The starting design is a 64-residue minibinder that lays its second helix across a response regulator transcription factor from Bacteroidota.

Target sequence: MSSSIRVLLTDDHEIILDSLSLLLSRIEGVEVIGTLNDSRQVVNFLHENEVDILLTDMDMPLLNGINLTLQVRQQFPQIKVLMLTVSEDADKIREAFRAGISGYVMKRAGKAELEKAIKTLARGEKYFSESVMTQLMALPVDTIRPSDEAPAPITPLTDREIEIIKLVAQELSTNAIADKLFISPGTVETHRHNILRKLGVKNSIGIIKYAVKHGLL

Starting design: SEEEMLARTLSSLREESRKMDFEDNPRLQWAYRLYLEVYEEVRRERRRRRGRGRDDDDEDEDRR

Along binder helix 2, W30 sits among target I16, L20, K107 and R108, while L34 and V38 cover a patch of target leucines. Farther along, binder E41 and E45 pair with target R26. From helix 1, binder L13 rests on target I15.

All structures and binding outcomes here are computed, not measured. Each mutant is built on and compared with the template, meaning the best design so far, and every change is in the binder.

Binder V38 lies against target L22, L23 and R26, and binder E45 forms a salt bridge with that arginine. True or false: would V38W with E45Q cost the binder some binding?

Prediction: True, much of the binding is lost. No reliable bound arrangement emerges. Tryptophan may be too bulky here, and glutamine lacks the charge for a salt bridge, but the two effects cannot be separated. The starting design remains the template.

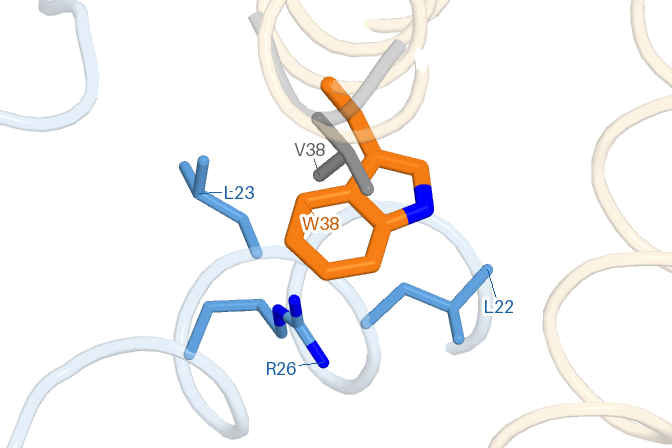
V38W beside target L22, L23 and R26, with the old side chain gray, the new one orange and target residues blue. In every panel, a dashed line is a polar contact in that particular model; only those that persist from model to model count as bonds in the text.

Binder L13 touches target I15, and binder V38 meets target L22, L23 and R26. Does L13E with V38A tend to improve or spoil binding?

Prediction: It tends to spoil it badly. The mutant finds no convincing position on the target and is dropped. A charge beside nonpolar I15 is a plausible cause, though the smaller alanine could contribute.

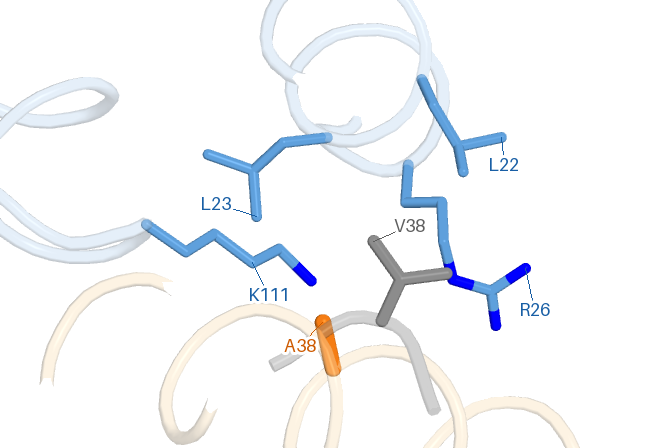
V38A, laid onto the earlier design's pose, with target L22, L23, R26 and K111.

Binder R27 rests against target H13 and I16 and hydrogen-bonds to the histidine. Before R27Q goes on an order sheet, does it hurt binding?

Prediction: No, it actually helps. Q27 keeps both neighbors and hydrogen-bonds to target K107 instead. A neutral amide probably suits the space beside a lysine better than another positive charge does. R27Q enters the template.

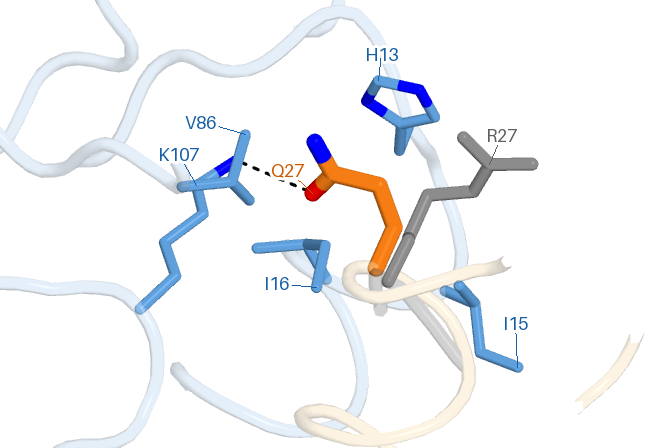
R27Q among target H13, I15, I16, V86 and K107.

Binder A31 faces target I15, while binder V38 covers target L22, L23 and R26. Would A31L with V38I strengthen the grip?

Prediction: No, it weakens the grip. L31 also reaches target I16, but I38 loses target R26. Binder Q27, W30 and R33 each give up a contact, suggesting that the added bulk unseats the helix. Neither change is kept.

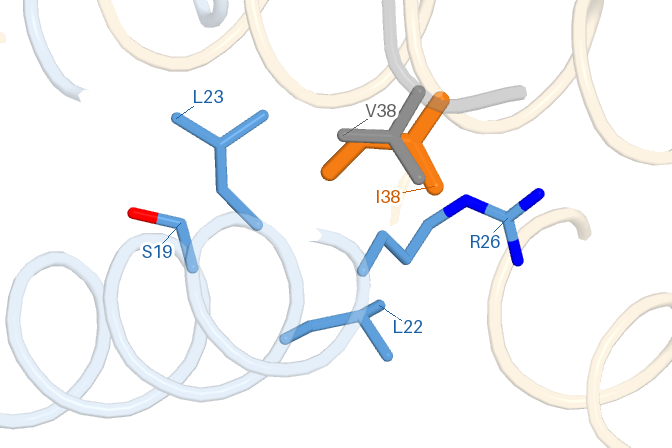
V38I near target S19, L22, L23 and R26, with the old binder laid onto the new pose.

Binder Q27 touches target H13 and I16 and hydrogen-bonds to K107. Does Q27N make this a better binder?

Prediction: No, it is much the same. Asparagine makes the same contacts, so the shorter amide apparently reaches far enough. The template keeps Q27.

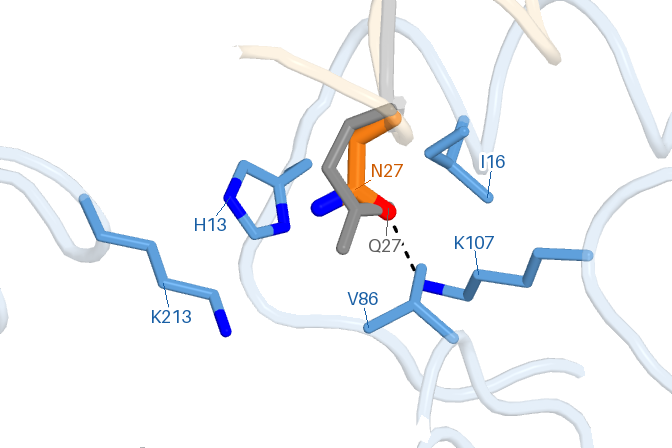
Q27N with target H13, I16, V86, K107 and K213.

Binder M5 only grazes target L22, and binder Q27 meets target H13, I16 and K107. Is M5T with Q27S deleterious to binding?

Prediction: No, it is neutral. T5 makes no lasting contact, while S27 stays against target H13 and I16 and hydrogen-bonds to H13 and K107. Position 27 seems to accept several uncharged polar side chains. The template is unchanged.

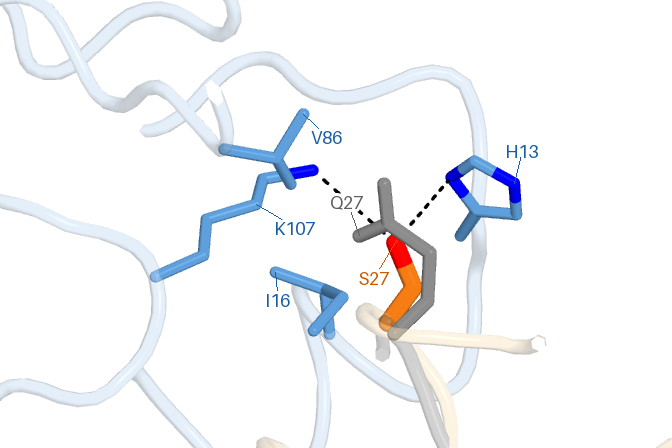
Q27S beside target H13, I16, V86 and K107.

Binder P26 leans on target V86, and binder A31 on target I15. True or false: would P26L with A31Q sacrifice some binding?

Prediction: True, and the loss is large. The complex cannot be modelled with confidence, and both changes are discarded. Glutamine may crowd position 31, as leucine may have done, or replacing proline may alter the local helix geometry.

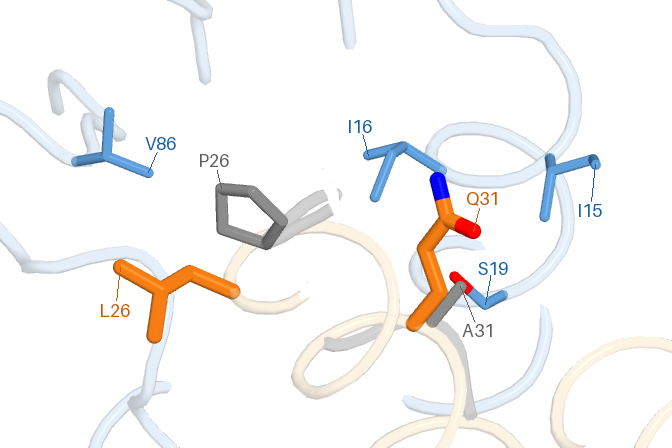
A31Q and P26L with target I15, I16, S19 and V86.

Binder T9 has no consistent partner on the target, and binder E45 pairs with target R26. Is T9V with E45D likely to improve binding or spoil it?

Prediction: It is likely to improve it. V9 settles against target D18 and L22, and D45 preserves the salt bridge. Binder M5 now rests on target L22, and the backbone of binder A31 hydrogen-bonds to target S19, although binder Y35 and W30 shed some contacts. Nonpolar valine plausibly helps helix 1 cover the leucine, but neither change is tested alone. Both join the template.

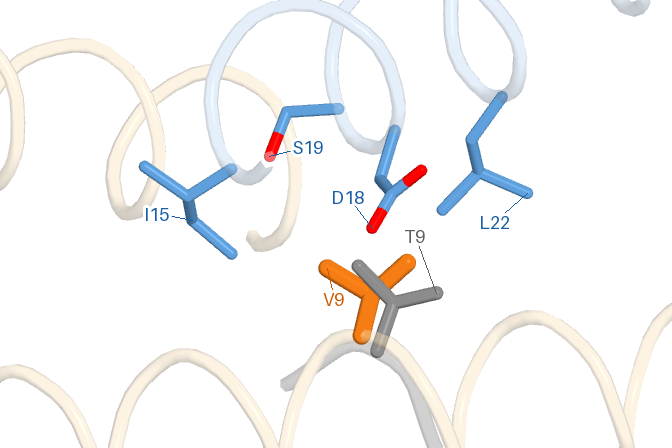
T9V near target I15, D18, S19 and L22, with the old binder laid onto the new pose.

Binder R63 lies in the tail, without a stable target contact. Would ordering R63A mean giving up some binding?

Prediction: No, it is essentially neutral. Alanine does not engage the target either, presumably because this position lies outside the interface. R63 stays.

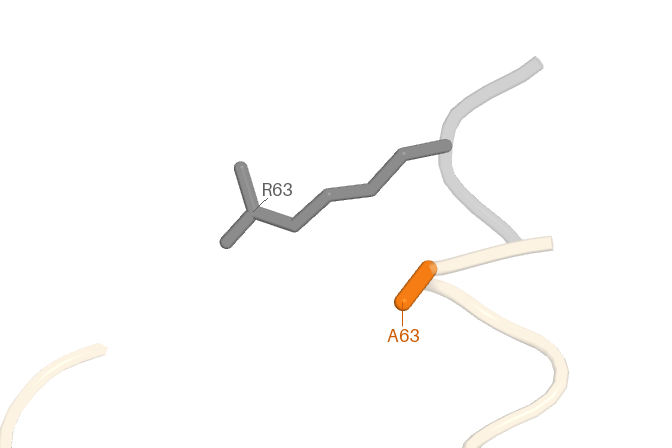
R63A, with the old binder laid onto the new pose and no target residue close enough to draw.

Binder W30 nestles among target I16, L20, K107 and R108 and hydrogen-bonds to the A109 backbone. Binder R33 bonds to the backbone of target R108. Would W30Y with R33D tighten the binder's hold?

Prediction: No, it loosens it. Y30 keeps the backbone bond and most neighbors, trading target L20 for L84 and A109. D33 loses touch with the target, and binder M5, L6 and V9 lose contacts too. Aspartate cannot donate a hydrogen bond as arginine does, which may explain the decline. The template stands.

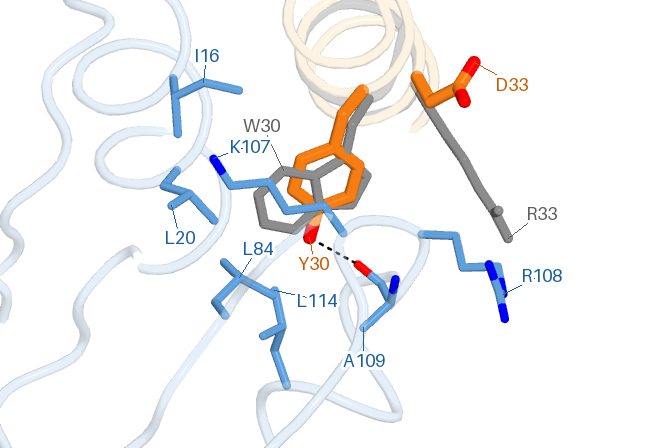
W30Y and R33D with target I16, L20, L84, K107, R108, A109 and L114.

Binder E2 forms a salt bridge with target R26, and binder E41 bridges to both target R26 and K111. Does E2Y with E41K make a better binder?

Prediction: No, a far worse one. Y2 lies against target L22 and R26, but K41 finds no steady partner, and the salt bridges from both positions vanish. Removing acids and adding a positive charge beside this basic patch is the likely problem. Both changes are dropped.

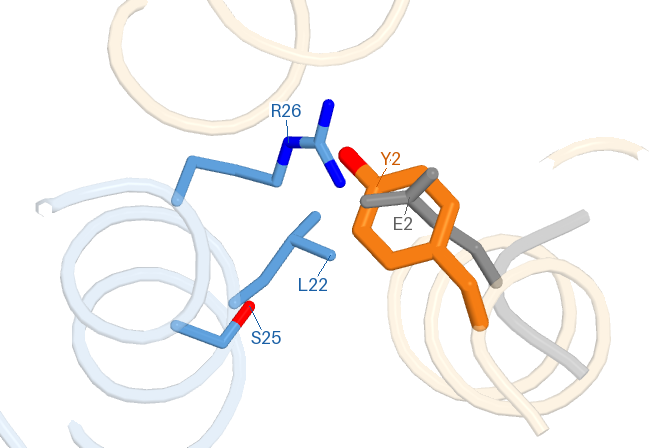
E2Y beside target L22, S25 and R26.

Binder W30 fills the space between target I16, L20, K107 and R108, bonding to the A109 backbone. Is W30G deleterious to binding?

Prediction: Yes, severely. No dependable binding mode remains. Glycine offers neither the ring surface nor the side-chain hydrogen bond, so this single change points to W30 as an anchor. The template retains it.

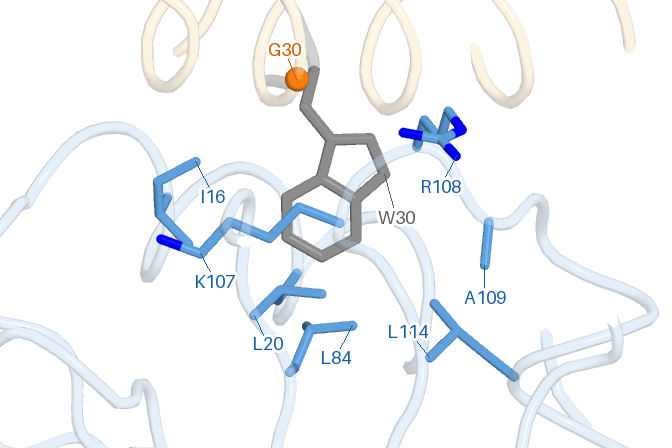
W30G among target I16, L20, L84, K107, R108, A109 and L114.

Binder E37 touches target G110 and K111 and hydrogen-bonds to the K111 backbone. True or false: would E37K cost some binding?

Prediction: False, binding is retained at about the same level. K37 loses the hydrogen bond but lies along target L23 and K111, where its hydrocarbon stem may compensate. The template keeps E37.

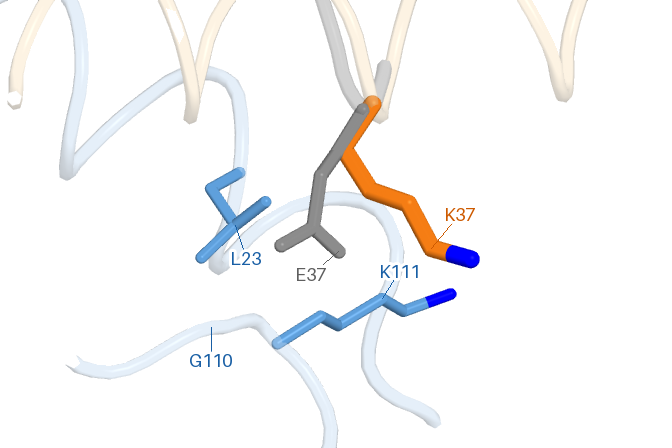
E37K with target L23, G110 and K111.

Binder V9 sits on target D18 and L22, while binder V42 just brushes target R26. Does V9N with V42Q tend to help binding or harm it?

Prediction: It tends to harm it greatly. N9 disengages, and Q42 remains marginal. Binder Y35 regains contacts, but binder E2 loses its salt bridge and binder L13 leaves target I15. Like the original threonine, polar asparagine seems a poor partner for target L22, though V42Q may share the blame. Neither is adopted.

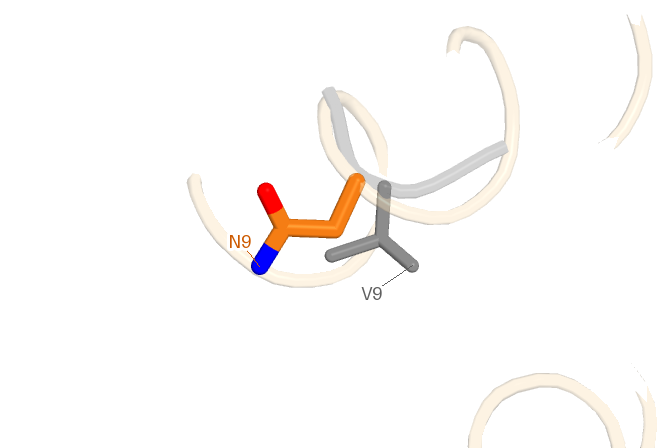
V9N, with the old binder laid onto the new pose and no target residue near enough to show.

Binder W30 contacts target I16, L20 and the K107 to A109 stretch, and binder V38 contacts target L22, L23 and R26. Before W30Y with V38A is ordered, does the pair hurt binding?

Prediction: No, it is essentially neutral. Y30 again bonds to the target A109 backbone, A38 still touches both leucines, and binder E16 and L28 pick up target I15. This tolerance suggests that R33D and L13E drove the earlier losses involving these changes, although the backgrounds differ. The template stays as it is.

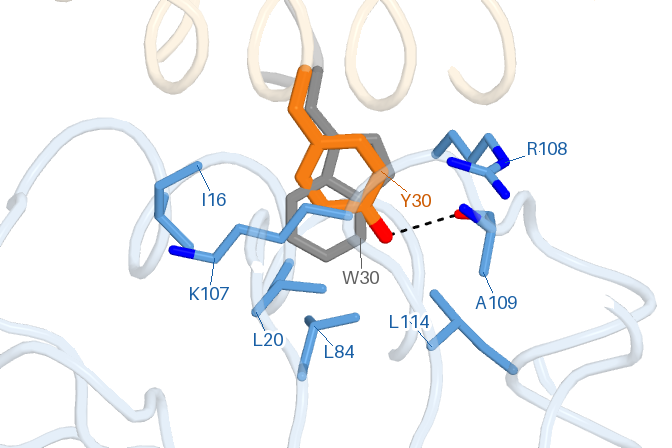
W30Y with target I16, L20, L84, K107, R108, A109 and L114.

Binder L13 rests on target I15, and binder L34 on target S19, L20 and L23. Would L13Q with L34Y strengthen the grip?

Prediction: No, it weakens it sharply. Q13 scarcely reaches I15. Y34 keeps its neighbors and adds a hydrogen bond to the target K107 backbone, but the binder shifts, and its E2, M5 and L6 lose contacts. The larger ring, the lost leucine at 13 or both may dislodge helix 1. The mutant is set aside.

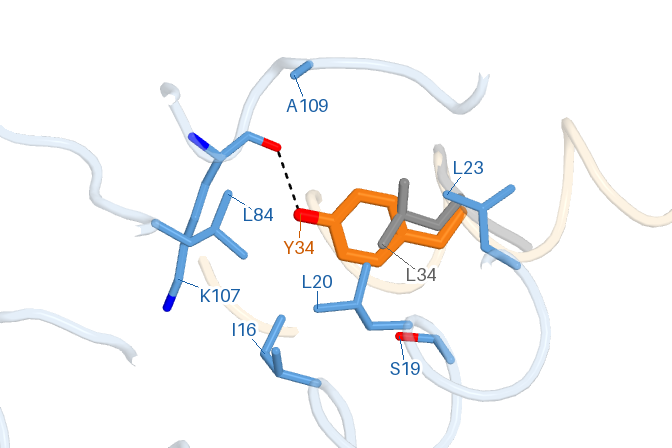
L34Y among target I16, S19, L20, L23, L84, K107 and A109.

Binder D21 sits in a loop with no regular target contact, and binder V42 skims target R26. Does D21P with V42A make this a better binder?

Prediction: Yes, it does. P21 stays off the target and A42 remains peripheral, while binder E41 gains packing against target R26. The contacts explain little here. Proline might stiffen the loop, or alanine might favor the helix. Both changes are kept.

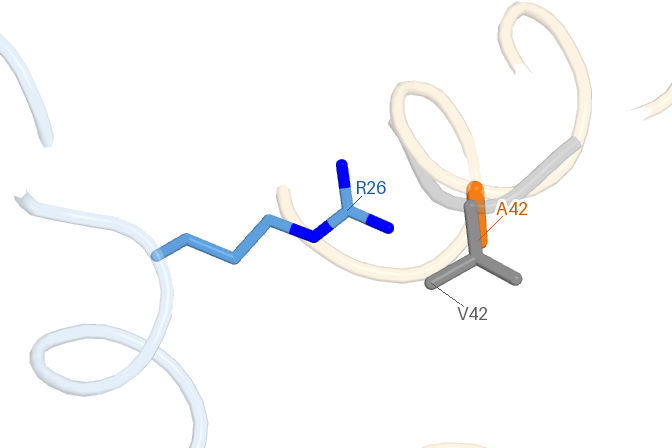
V42A beside target R26.

This mutant is the best design overall. It carries T9V, D21P, R27Q, V42A and E45D, and is predicted to bind far better than the starting design.

Final design: SEEEMLARVLSSLREESRKMPFEDNPQLQWAYRLYLEVYEEARRDRRRRRGRGRDDDDEDEDRR

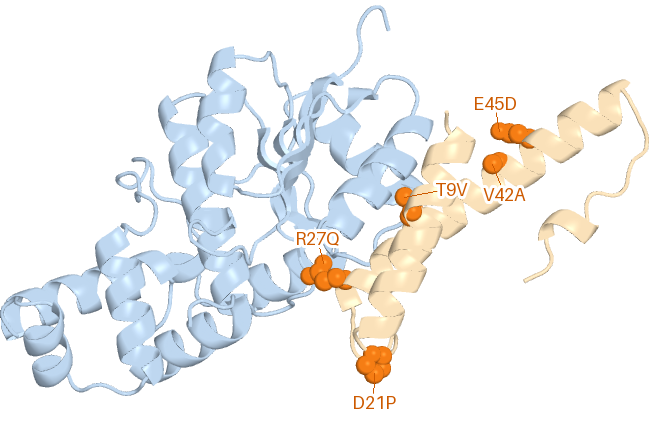
The whole final complex, with the target pale blue, the binder pale orange and side chains that differ from the start as orange spheres.

Against this target, the predictions favor an aromatic anchor at binder position 30 that can hydrogen-bond to the target A109 backbone: tryptophan, with tyrosine apparently tolerated. Around it they favor an uncharged polar residue at 27 for target K107, arginine at 33, and modest nonpolar side chains at 31, 34 and 38. On helix 1, hydrophobic V9 and L13 cover target L22 and I15, supported by binder M5 and L6. Acids at binder positions 2, 41 and 45 complement the basic patch of target R26 and K111, while binder positions 37 and 63 are more forgiving.

The clearest predicted hazard is removing the ring at 30. Paired changes also argue against extra bulk at 31, 34 or 38, polar residues at 9 or 13, an acid at 33, and a positive charge at 41.